# An antibody Fv against an Actinoplanes friuliensis anti-anti-sigma factor

Target sequence: MVRVTVSGDVDAGTAPMLDRALQQALDQGQDRLEIDLAGVTHFSCAGLVVLVQTAERCRGDFVVVRTAAAVRRLLRVLDPPPLPSASSEGVTAELRF

Starting Fv, with VH and VL each numbered sequentially: VH: QVQLVQSGAEVKKPGSSVKVSCKASGGISFFPDISWVRQAPGQGLEWMGWIFPKLSRTNYAQKFQGRVIITADESSNTAYMELNSLKSEDTAVYYCAKAEFDDDEDDDEYLSVWFDIWGQGTMVTVSS VL: DIVLTQTPLSLPVSLGDQASISCRSSQSLLDEDGSYDLHWYLQKPGQSPKLLIYKASNRHSGVPDRFSGSGSGTDFTLKISRVEAEDLGVYFCSQDRQLYPATFGAGTKLELK

Predicted complex (target, then binder):
């Protein structure tokens, strides 16, 4: 399992950095990628596109394990399944914006 | 000049389908999304659904789920709304609408369901 | 779905009058960021709706300052300080608190006495 922790603003200027970090996490070849968005202060449609594109490339489980107020509204677009109980086991990558 | 231009009025029989087009001009795009809203004569507005072309995703109001299909063709900058199994209560003006996010701070792609750009409307009349 | 109830449904005025239109929501429209997800539109006869106020109190670009929005929670008000002829038409409130579905009030017709 790999966990990516995101903090700060995700907008058109920072979404490419998020994309690169998520691609690096996918390249580790783990069976589960966990995304922690609790530290996000702003989240645009550019960030949402990155999440969806990453989920499409992920061969294993792709799970958003925590959200922030800035993110929860936009996630309605994805009609997401219920989040599983979060666990911080395995490899974690942290991004700050 | 930014505009949403819709196809012309249509008269349909109950049980048939209608497909309304909405073309963006003047440099506007359907990023992140475009919505469809209808208004029955003398009544209020109803949000029907939207499409996010870059996500290949749609969300529909439950009332229209199963009868409405919203699509977009990014190469022609045109969105479409198809409503199937038409009934007389589907007689309405149909609008496409979007937010263009005209603020000066940060031009991020906002996601809102309130609209500052509307098509001219397409009257669809369902009668026998 | 969140229900919006507008009152009055018809508001006869003389030009120069102050007008006040109420919108009540079936549940709170307070968002997690402290804003209110309530918006106001004007639809003039034969025209598409036009956005006047977003997030309860913010005037959209080009909207005259005689229009003001206020309210909190479930109760919201649109005021016009001095009604002009171009203000006549039907006013709608709308909400997007849960993003979708957006819902609208039934409208308030502002018309001459």
């Amino acid at each position: 399992m790999v966990r990516v922790t995101v903090s700060g603003d995700v907008d058109a200027g920072t979404a490419p950095m998020l994309d690169r970090a998520l691609q690096q996490a996918l390249d580790q070849g783990q069976d589960r990628l966990e995304i922690d968005l609790a530290g996000v202060t702003h989240f645009s449609c550019a960030g949402l596109v990155v999440l969806v594109q990453t989920a499409e490339r992920c061969r294993g489980d792709f799970v958003v394990v925590r959200t922030a107020a800035a993110v929860r509204r936009l996630l309605r677009v994805l009609d997401p399944p219920p989040l599983p109980s979060a666990s911080s086991e395995g490899v974690t990558a942290e991004l700050r914006f | 000049q930014v505009q949403l231009v819709q196809s012309g009025a249509e008269v349909k029989k109950p049980g048939s389908s209608v497909k309304v087009s909405c073309k963006a001009s003047g440099g506007i795009s359907f990023f992140p999304d475009i919505s469809w809203v209808r208004q029955a004569p003398g009544q209020g507005l109803e949000w029907m659904g939207w499409i996010f072309p870059k996500l290949s995703r749609t969300n529909y109001a439950q009332k229209f789920q199963g009868r409405v299909i919203i699509t977009a063709d990014e190469s022609s900058n045109t969105a479409y709304m198809e409503l199937n199994s038409l009934k007389s209560e589907d007689t309405a003006v149909y609008y496409c609408a979007k937010a263009e996010f005209d603020d000066d701070e940060d031009d991020d792609e906002y996601l809102s369901v309130w609209f500052d750009i509307w098509g001219q409307g397409t009257m669809v009349t369902v009668s026998s | 779905d969140i229900v919006l109830t507008q009152t009055p449904l018809s508001l006869p005025v003389s030009l120069g009058d102050q007008a006040s239109i109420s919108c009540r929501s079936s549940q709170s429209l307070l968002d997690e960021d402290g804003s209110y997800d309530l918006h106001w539109y004007l639809q003039k006869p034969g025209q598409s709706p036009k956005l006047l106020i977003y997030k309860a109190s913010n005037r959209h670009s080009g909207v005259p300052d005689r229009f003001s929005g206020s309210g909190s929670g479930t109760d919201f008000t649109l005021k016009i300080s001095r009604v002009e002829a171009e203000d006549l038409g039907v006013y709608f409130c709308s909400q997007d608190r849960q993003l979708y579905p957006a819902t609208f009030g039934a409208g308030t017709k502002l018309e001459l006495k």

All structures and binding effects described here were computed, not measured.

## CDR-H2 and the light-chain acids

The first step combined VH L55N and VH N59L in CDR-H2. The leucine had rested on target L48, V49 and V52, and the asparagine had hydrogen-bonded to the backbone of target V77. Predicted binding was much weaker than for the starting design, which remained the baseline. No reliable pose emerged. A polar amide probably suited the hydrophobic patch poorly, though the leucine at VH 59 also could not keep the hydrogen bond.

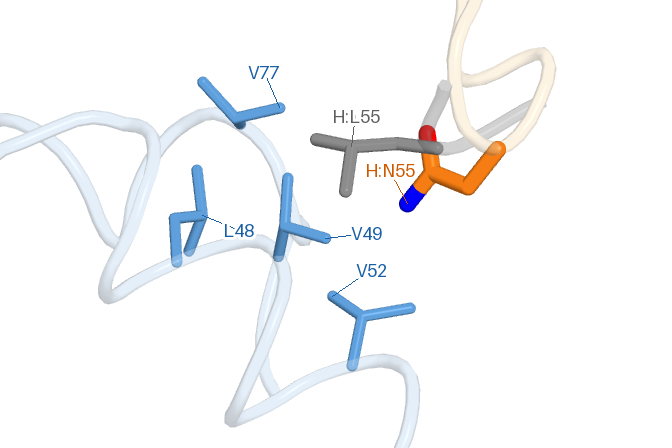
VH L55N laid onto the starting pose near target L48, V49, V52 and V77, with the old side chain gray, the new one orange and target residues blue. Dashes in these pictures mark polar contacts in a single prediction; a bond that most other predictions lack is treated as absent in the text.

VH L55I changed the same leucine, alongside VL D31E in CDR-L1, where the aspartate formed a salt bridge with target R73. Predicted binding became stronger, and both mutations entered the baseline. The isoleucine lay against target V49 and V52, and the glutamate kept the bridge. VH W50 gained contact with target V77 and VH F52 with target V49, while VH N59 lost its hydrogen bond. Better hydrophobic packing may explain the gain, but neither mutation was tested alone.

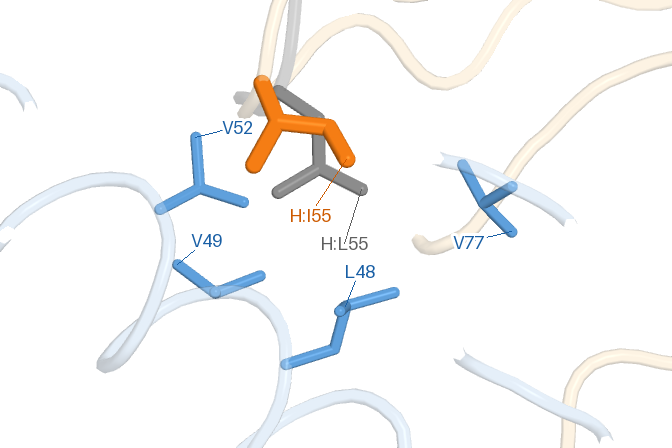
VH L55I beside target L48, V49, V52 and V77.

Next came VH Y110N, at a CDR-H3 tyrosine that grazed target F43, C45 and L74, and VL D96Y, at a CDR-L3 aspartate that held target R73 by a salt bridge and a backbone hydrogen bond. Predicted binding was about the same, so the baseline stood. The asparagine settled against target S44 and C45, while the new tyrosine found no lasting contact. Either the lost bridge was dispensable, with other acids nearby, or the two effects cancelled.

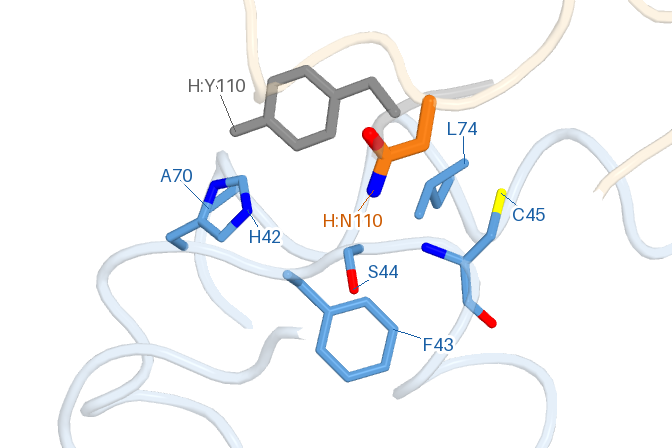
VH Y110N with target H42, F43, S44, C45, A70 and L74.

VH I55W and VH N59Y put large rings in place of the isoleucine on target V49 and V52 and an asparagine that now only brushed target V77. The pair was dropped, with much weaker predicted binding. The model could not place the Fv with confidence, possibly because the rings crowded the interface. As in the first step, the effects of VH 55 and 59 could not be separated.

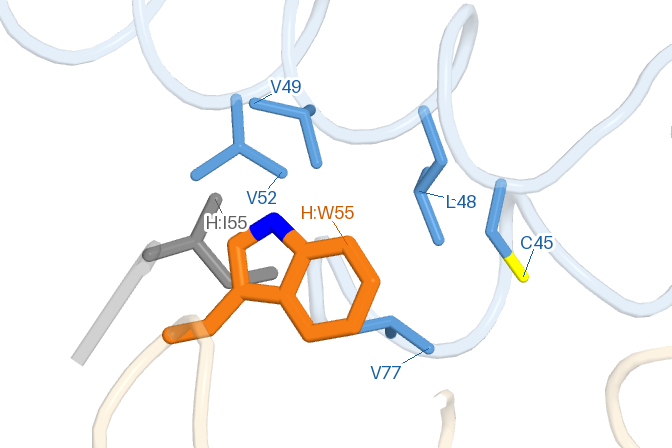
VH I55W near target C45, L48, V49, V52 and V77.

VH I34L altered a CDR-H1 residue with no stable target contact, and VH E109D shortened a CDR-H3 residue whose backbone bonded to that of target C45. Predicted binding was essentially unchanged, and neither was kept. The leucine stayed off the target and the aspartate preserved the bond, as expected for an interaction made by the main chain.

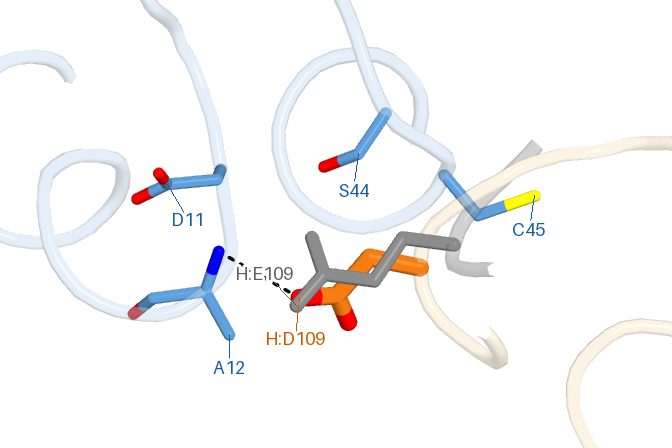
VH E109D with target D11, A12, S44 and C45.

## The hydrophobic patch and its rim

VH F52I and VH R57V were tried together in CDR-H2. The phenylalanine had spanned target C45, L48, V49 and V77, and the arginine had lain along target V77 and L78, hydrogen-bonding to the latter's backbone. This step gave weaker predicted binding and was discarded. Each replacement reached only target V77. VH I55 picked up target L48 and VH N59 regained its hydrogen bond, but these apparently could not make up for the reach of the larger side chains.

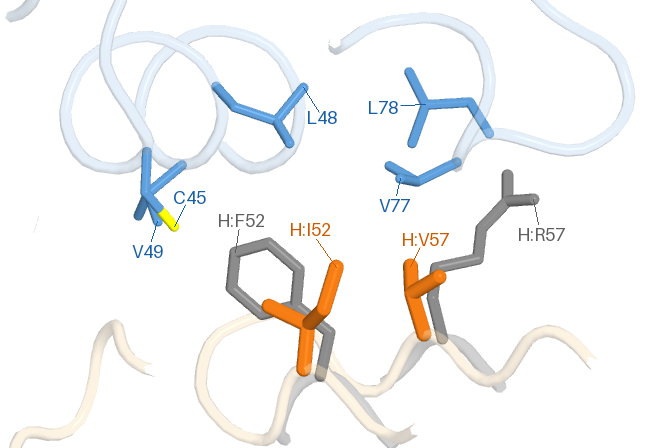
VH F52I and VH R57V against target C45, L48, V49, V77 and L78.

VH K54V replaced a CDR-H2 lysine resting on target V49, while VL Y100Q replaced a CDR-L3 tyrosine lightly touching target R76 and D79. Predicted binding came out much weaker, leaving the baseline in place. The valine still met target V49 and the glutamine skimmed target D79, so local contacts explained little. However, VL E31 and VL D37 both lost their salt bridges to target R73, with only VL D33 gaining one, which suggested a shifted interface.

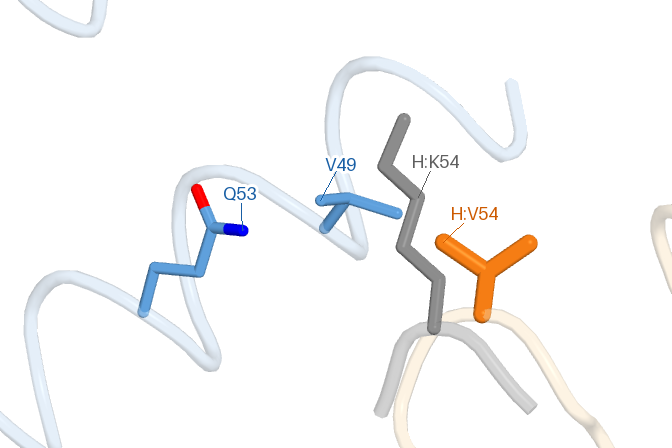
VH K54V beside target V49 and Q53.

The following step paired VH W50Q, at the tryptophan on target V77, with VL E32L, at a glutamate that touched target A69 and formed a salt bridge with target R72. These were rejected after predicted binding proved much weaker. The glutamine had no steady partner, and the leucine kept only target A69. VH F52 also came away from target V49. Losing the aromatic cover, the charge pair or both could have been responsible.

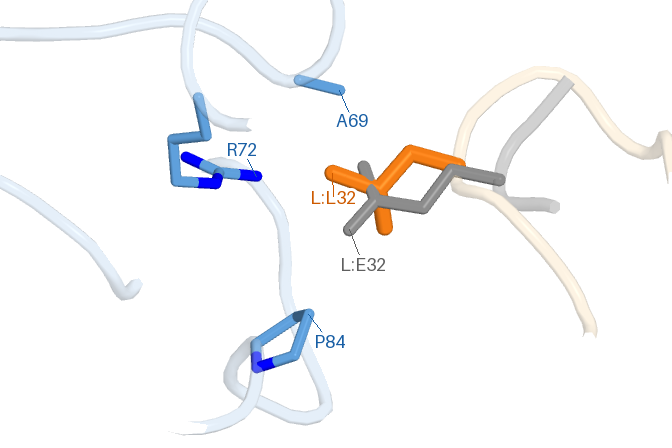
VL E32L with target A69, R72 and P84.

VH F31L changed a CDR-H1 ring lying on target C45, and VL Y100F removed the hydroxyl from the tyrosine near target R76 and D79. With no appreciable change in predicted binding, the baseline was retained. The leucine lost touch with the target, while the new phenylalanine packed against target V77. One hydrophobic contact may simply have been traded for another.

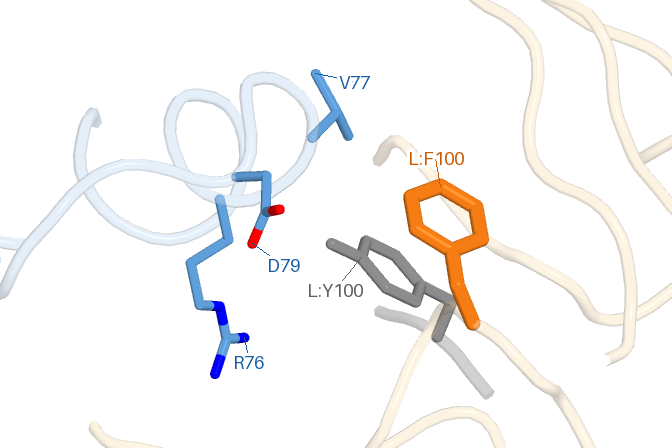
VL Y100F near target R76, V77 and D79.

## The heavy-chain loops around target C45 and L78

In CDR-H3, VH D106N neutralized an aspartate that had no persistent contact in the baseline. VH L111W enlarged a leucine that touched target C45 and V77 and bonded through its backbone to target R73. Predicted binding held level, and the pair was not adopted. The asparagine grazed target D11, and the tryptophan covered target C45 and L74 without the backbone bond. VH E109 also lost its bond to target C45, so the bulk seemed to be accommodated at some cost.

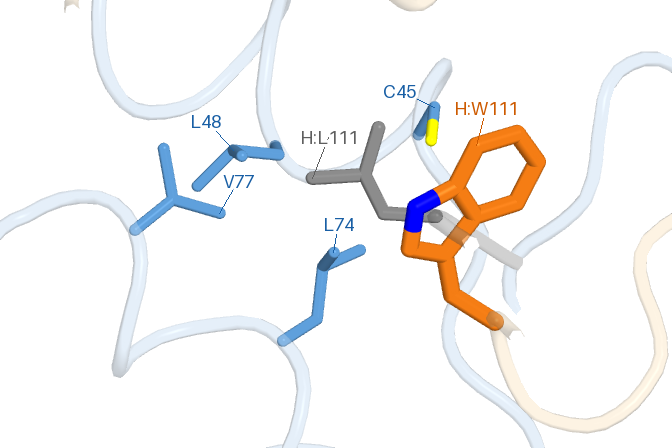
VH L111W among target C45, L48, L74 and V77.

VH R57E reversed the charge of the arginine on target V77 and L78, and VH D106Y put a ring at the uninvolved CDR-H3 aspartate. Much weaker predicted binding ruled this step out. There was no dependable pose to inspect. An acid cannot donate the arginine's hydrogen bond and might be repelled by target D79, though the tyrosine could also have contributed.

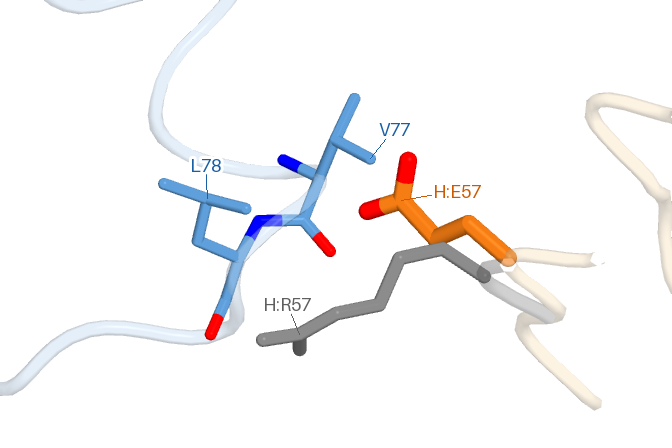
VH R57E laid onto the baseline pose beside target V77 and L78.

VH F101Y and VH L111Y introduced tyrosines into CDR-H3. The phenylalanine had made no steady contact, whereas the leucine had met target C45, R73 and V77. The result was stronger predicted binding, and this design became the baseline. VH Y101 packed against target C45 and hydrogen-bonded to its backbone, while the VH E109 bond to that residue disappeared. VH Y111 covered target C45 and L74 and, unlike tryptophan, kept the backbone bond to target R73. VH D103 also reached target A12. The added hydroxyl at VH 101 and a well-sized ring at VH 111 were both plausible contributors.

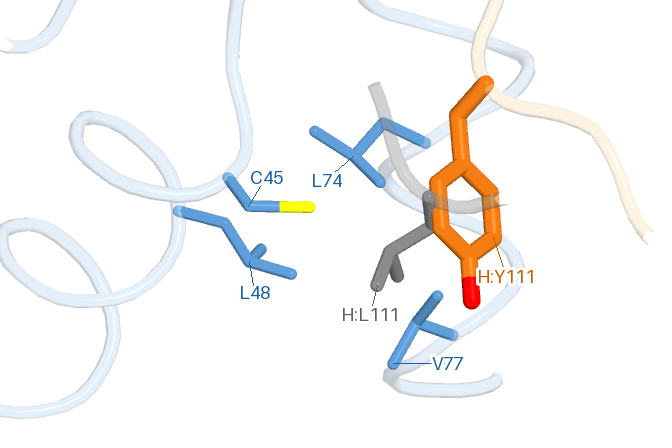
VH L111Y among target C45, L48, L74 and V77.

In CDR-H1, VH F31R and VH P32L replaced a phenylalanine now on target C45 and V49 and a proline on target C45. Predicted binding was much weaker than the baseline's, and neither mutation went forward. The arginine scarcely reached target C45, and the leucine made no lasting contact. Since leucine at VH 31 had been tolerated in an earlier pair, the likelier causes were a charge beside a nonpolar surface or a loop loosened by losing proline.

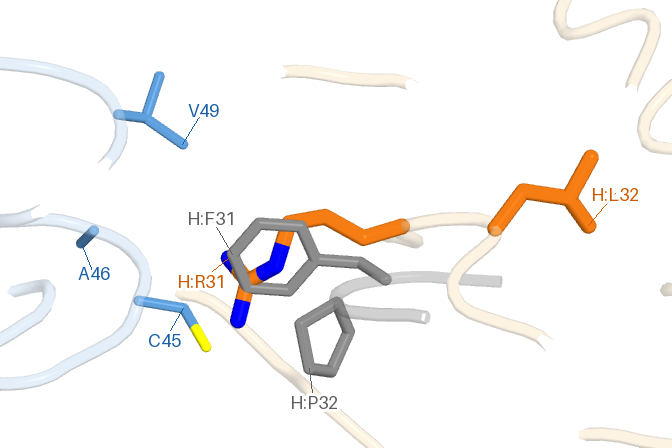
VH F31R and VH P32L near target C45, A46 and V49.

VH R57A truncated the arginine that packed and hydrogen-bonded at target L78, while VH S112P changed a CDR-H3 serine in slight contact with target R73. The baseline survived, as predicted binding was weaker. Neither new residue engaged the target, and VL R97 lost its backbone bond to target R73. Alanine was presumably too short, and proline may have distorted the loop.

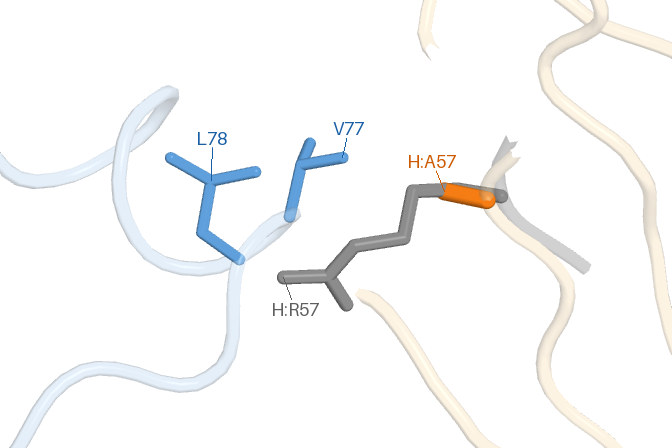
VH R57A beside target V77 and L78.

VH R57F changed that arginine again, together with VH D103K at a CDR-H3 aspartate that touched target A12 and hydrogen-bonded to target S44. Predicted binding turned much weaker and the pair was set aside. The pose was too uncertain to assign contacts. Phenylalanine cannot donate a side-chain hydrogen bond and lysine cannot accept one, so either could have removed a useful polar anchor.

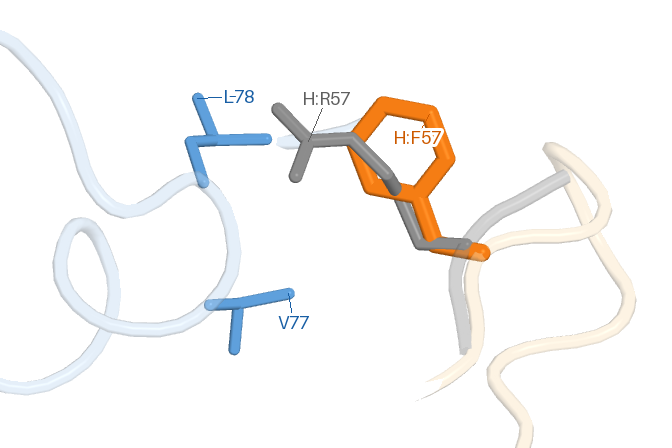
VH R57F laid onto the baseline pose near target V77 and L78.

## CDR-H2 and the light chain at target R73

VH F52R placed a charge at the ring covering target C45, L48, V49 and V77, and VL D37S removed a CDR-L1 salt bridge to target R73. This variant had much weaker predicted binding and was not carried forward. It yielded no trustworthy pose. Burying arginine in the hydrophobic patch would probably be costly, and the missing bridge may have added to the penalty.

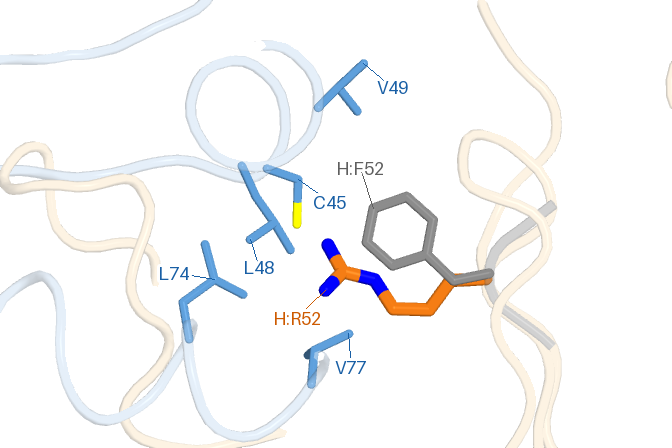
VH F52R laid onto the baseline pose among target C45, L48, V49, L74 and V77.

VH R57K changed the arginine at target L78, and VL L99H changed a CDR-L3 leucine lying against target R73 and R76. Predicted binding was stronger, and both joined the baseline. The lysine still packed on target L78, though without the hydrogen bond. The histidine kept the leucine's contacts, added target V77 and hydrogen-bonded to the backbone of target R73. VL Y100 gained packing and a hydrogen bond at target V77, while VL D96 let go of target R73. The new CDR-L3 contacts may have driven the gain, with lysine preserving a long, positive side chain.

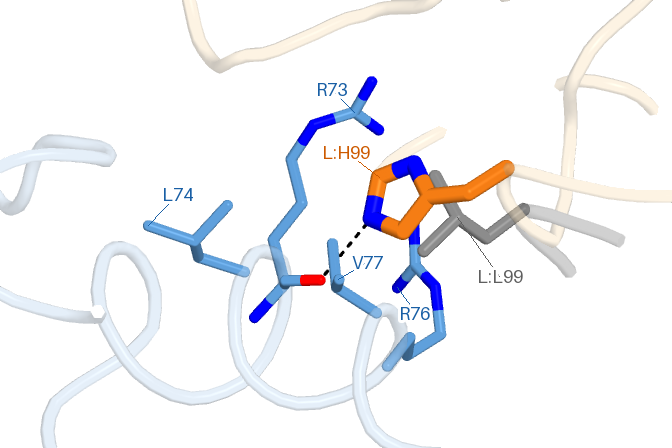
VL L99H with target R73, L74, R76 and V77.

## The complete interface

That design was the best overall, with much stronger predicted binding than the start and a confidently modelled interface. It carried VH L55I, R57K, F101Y and L111Y, and VL D31E and L99H.

Final Fv: VH: QVQLVQSGAEVKKPGSSVKVSCKASGGISFFPDISWVRQAPGQGLEWMGWIFPKISKTNYAQKFQGRVIITADESSNTAYMELNSLKSEDTAVYYCAKAEYDDDEDDDEYYSVWFDIWGQGTMVTVSS VL: DIVLTQTPLSLPVSLGDQASISCRSSQSLLEEDGSYDLHWYLQKPGQSPKLLIYKASNRHSGVPDRFSGSGSGTDFTLKISRVEAEDLGVYFCSQDRQHYPATFGAGTKLELK

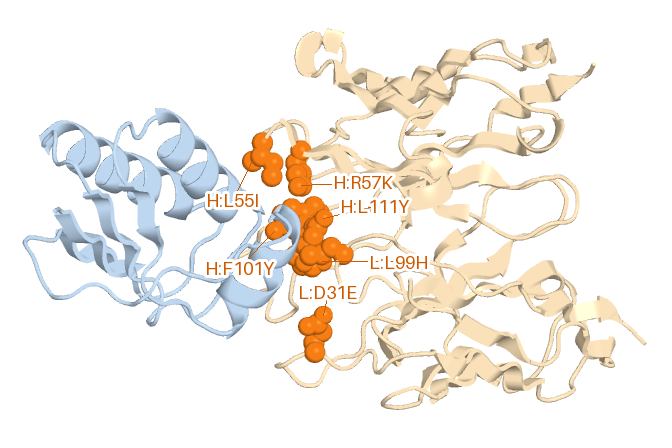
The whole final complex, with the target pale blue, the Fv pale orange and side chains that differ from the start as orange spheres.

The predictions favored nonpolar cover over target C45, L48, V49, V52, L74 and V77, supplied by rings at VH 50, 52 and 111, a medium aliphatic residue at VH 55 and proline at VH 32. Beside target L78, they favored a long, basic side chain at VH 57.

Around this patch, they favored acids at VL 31, 32 and 37 facing target R72, R73 and R76, and aspartate at VH 103 near target S44. Rings able to hydrogen-bond to the target backbone suited VH 101, VL 99 and VL 100.

Although mutations were only tested in pairs, the predictions argued against charged or small polar residues on the hydrophobic patch, bulky rings at VH 55 and 59 together, short, acidic or aromatic residues at VH 57, and stripping the CDR-L1 acids.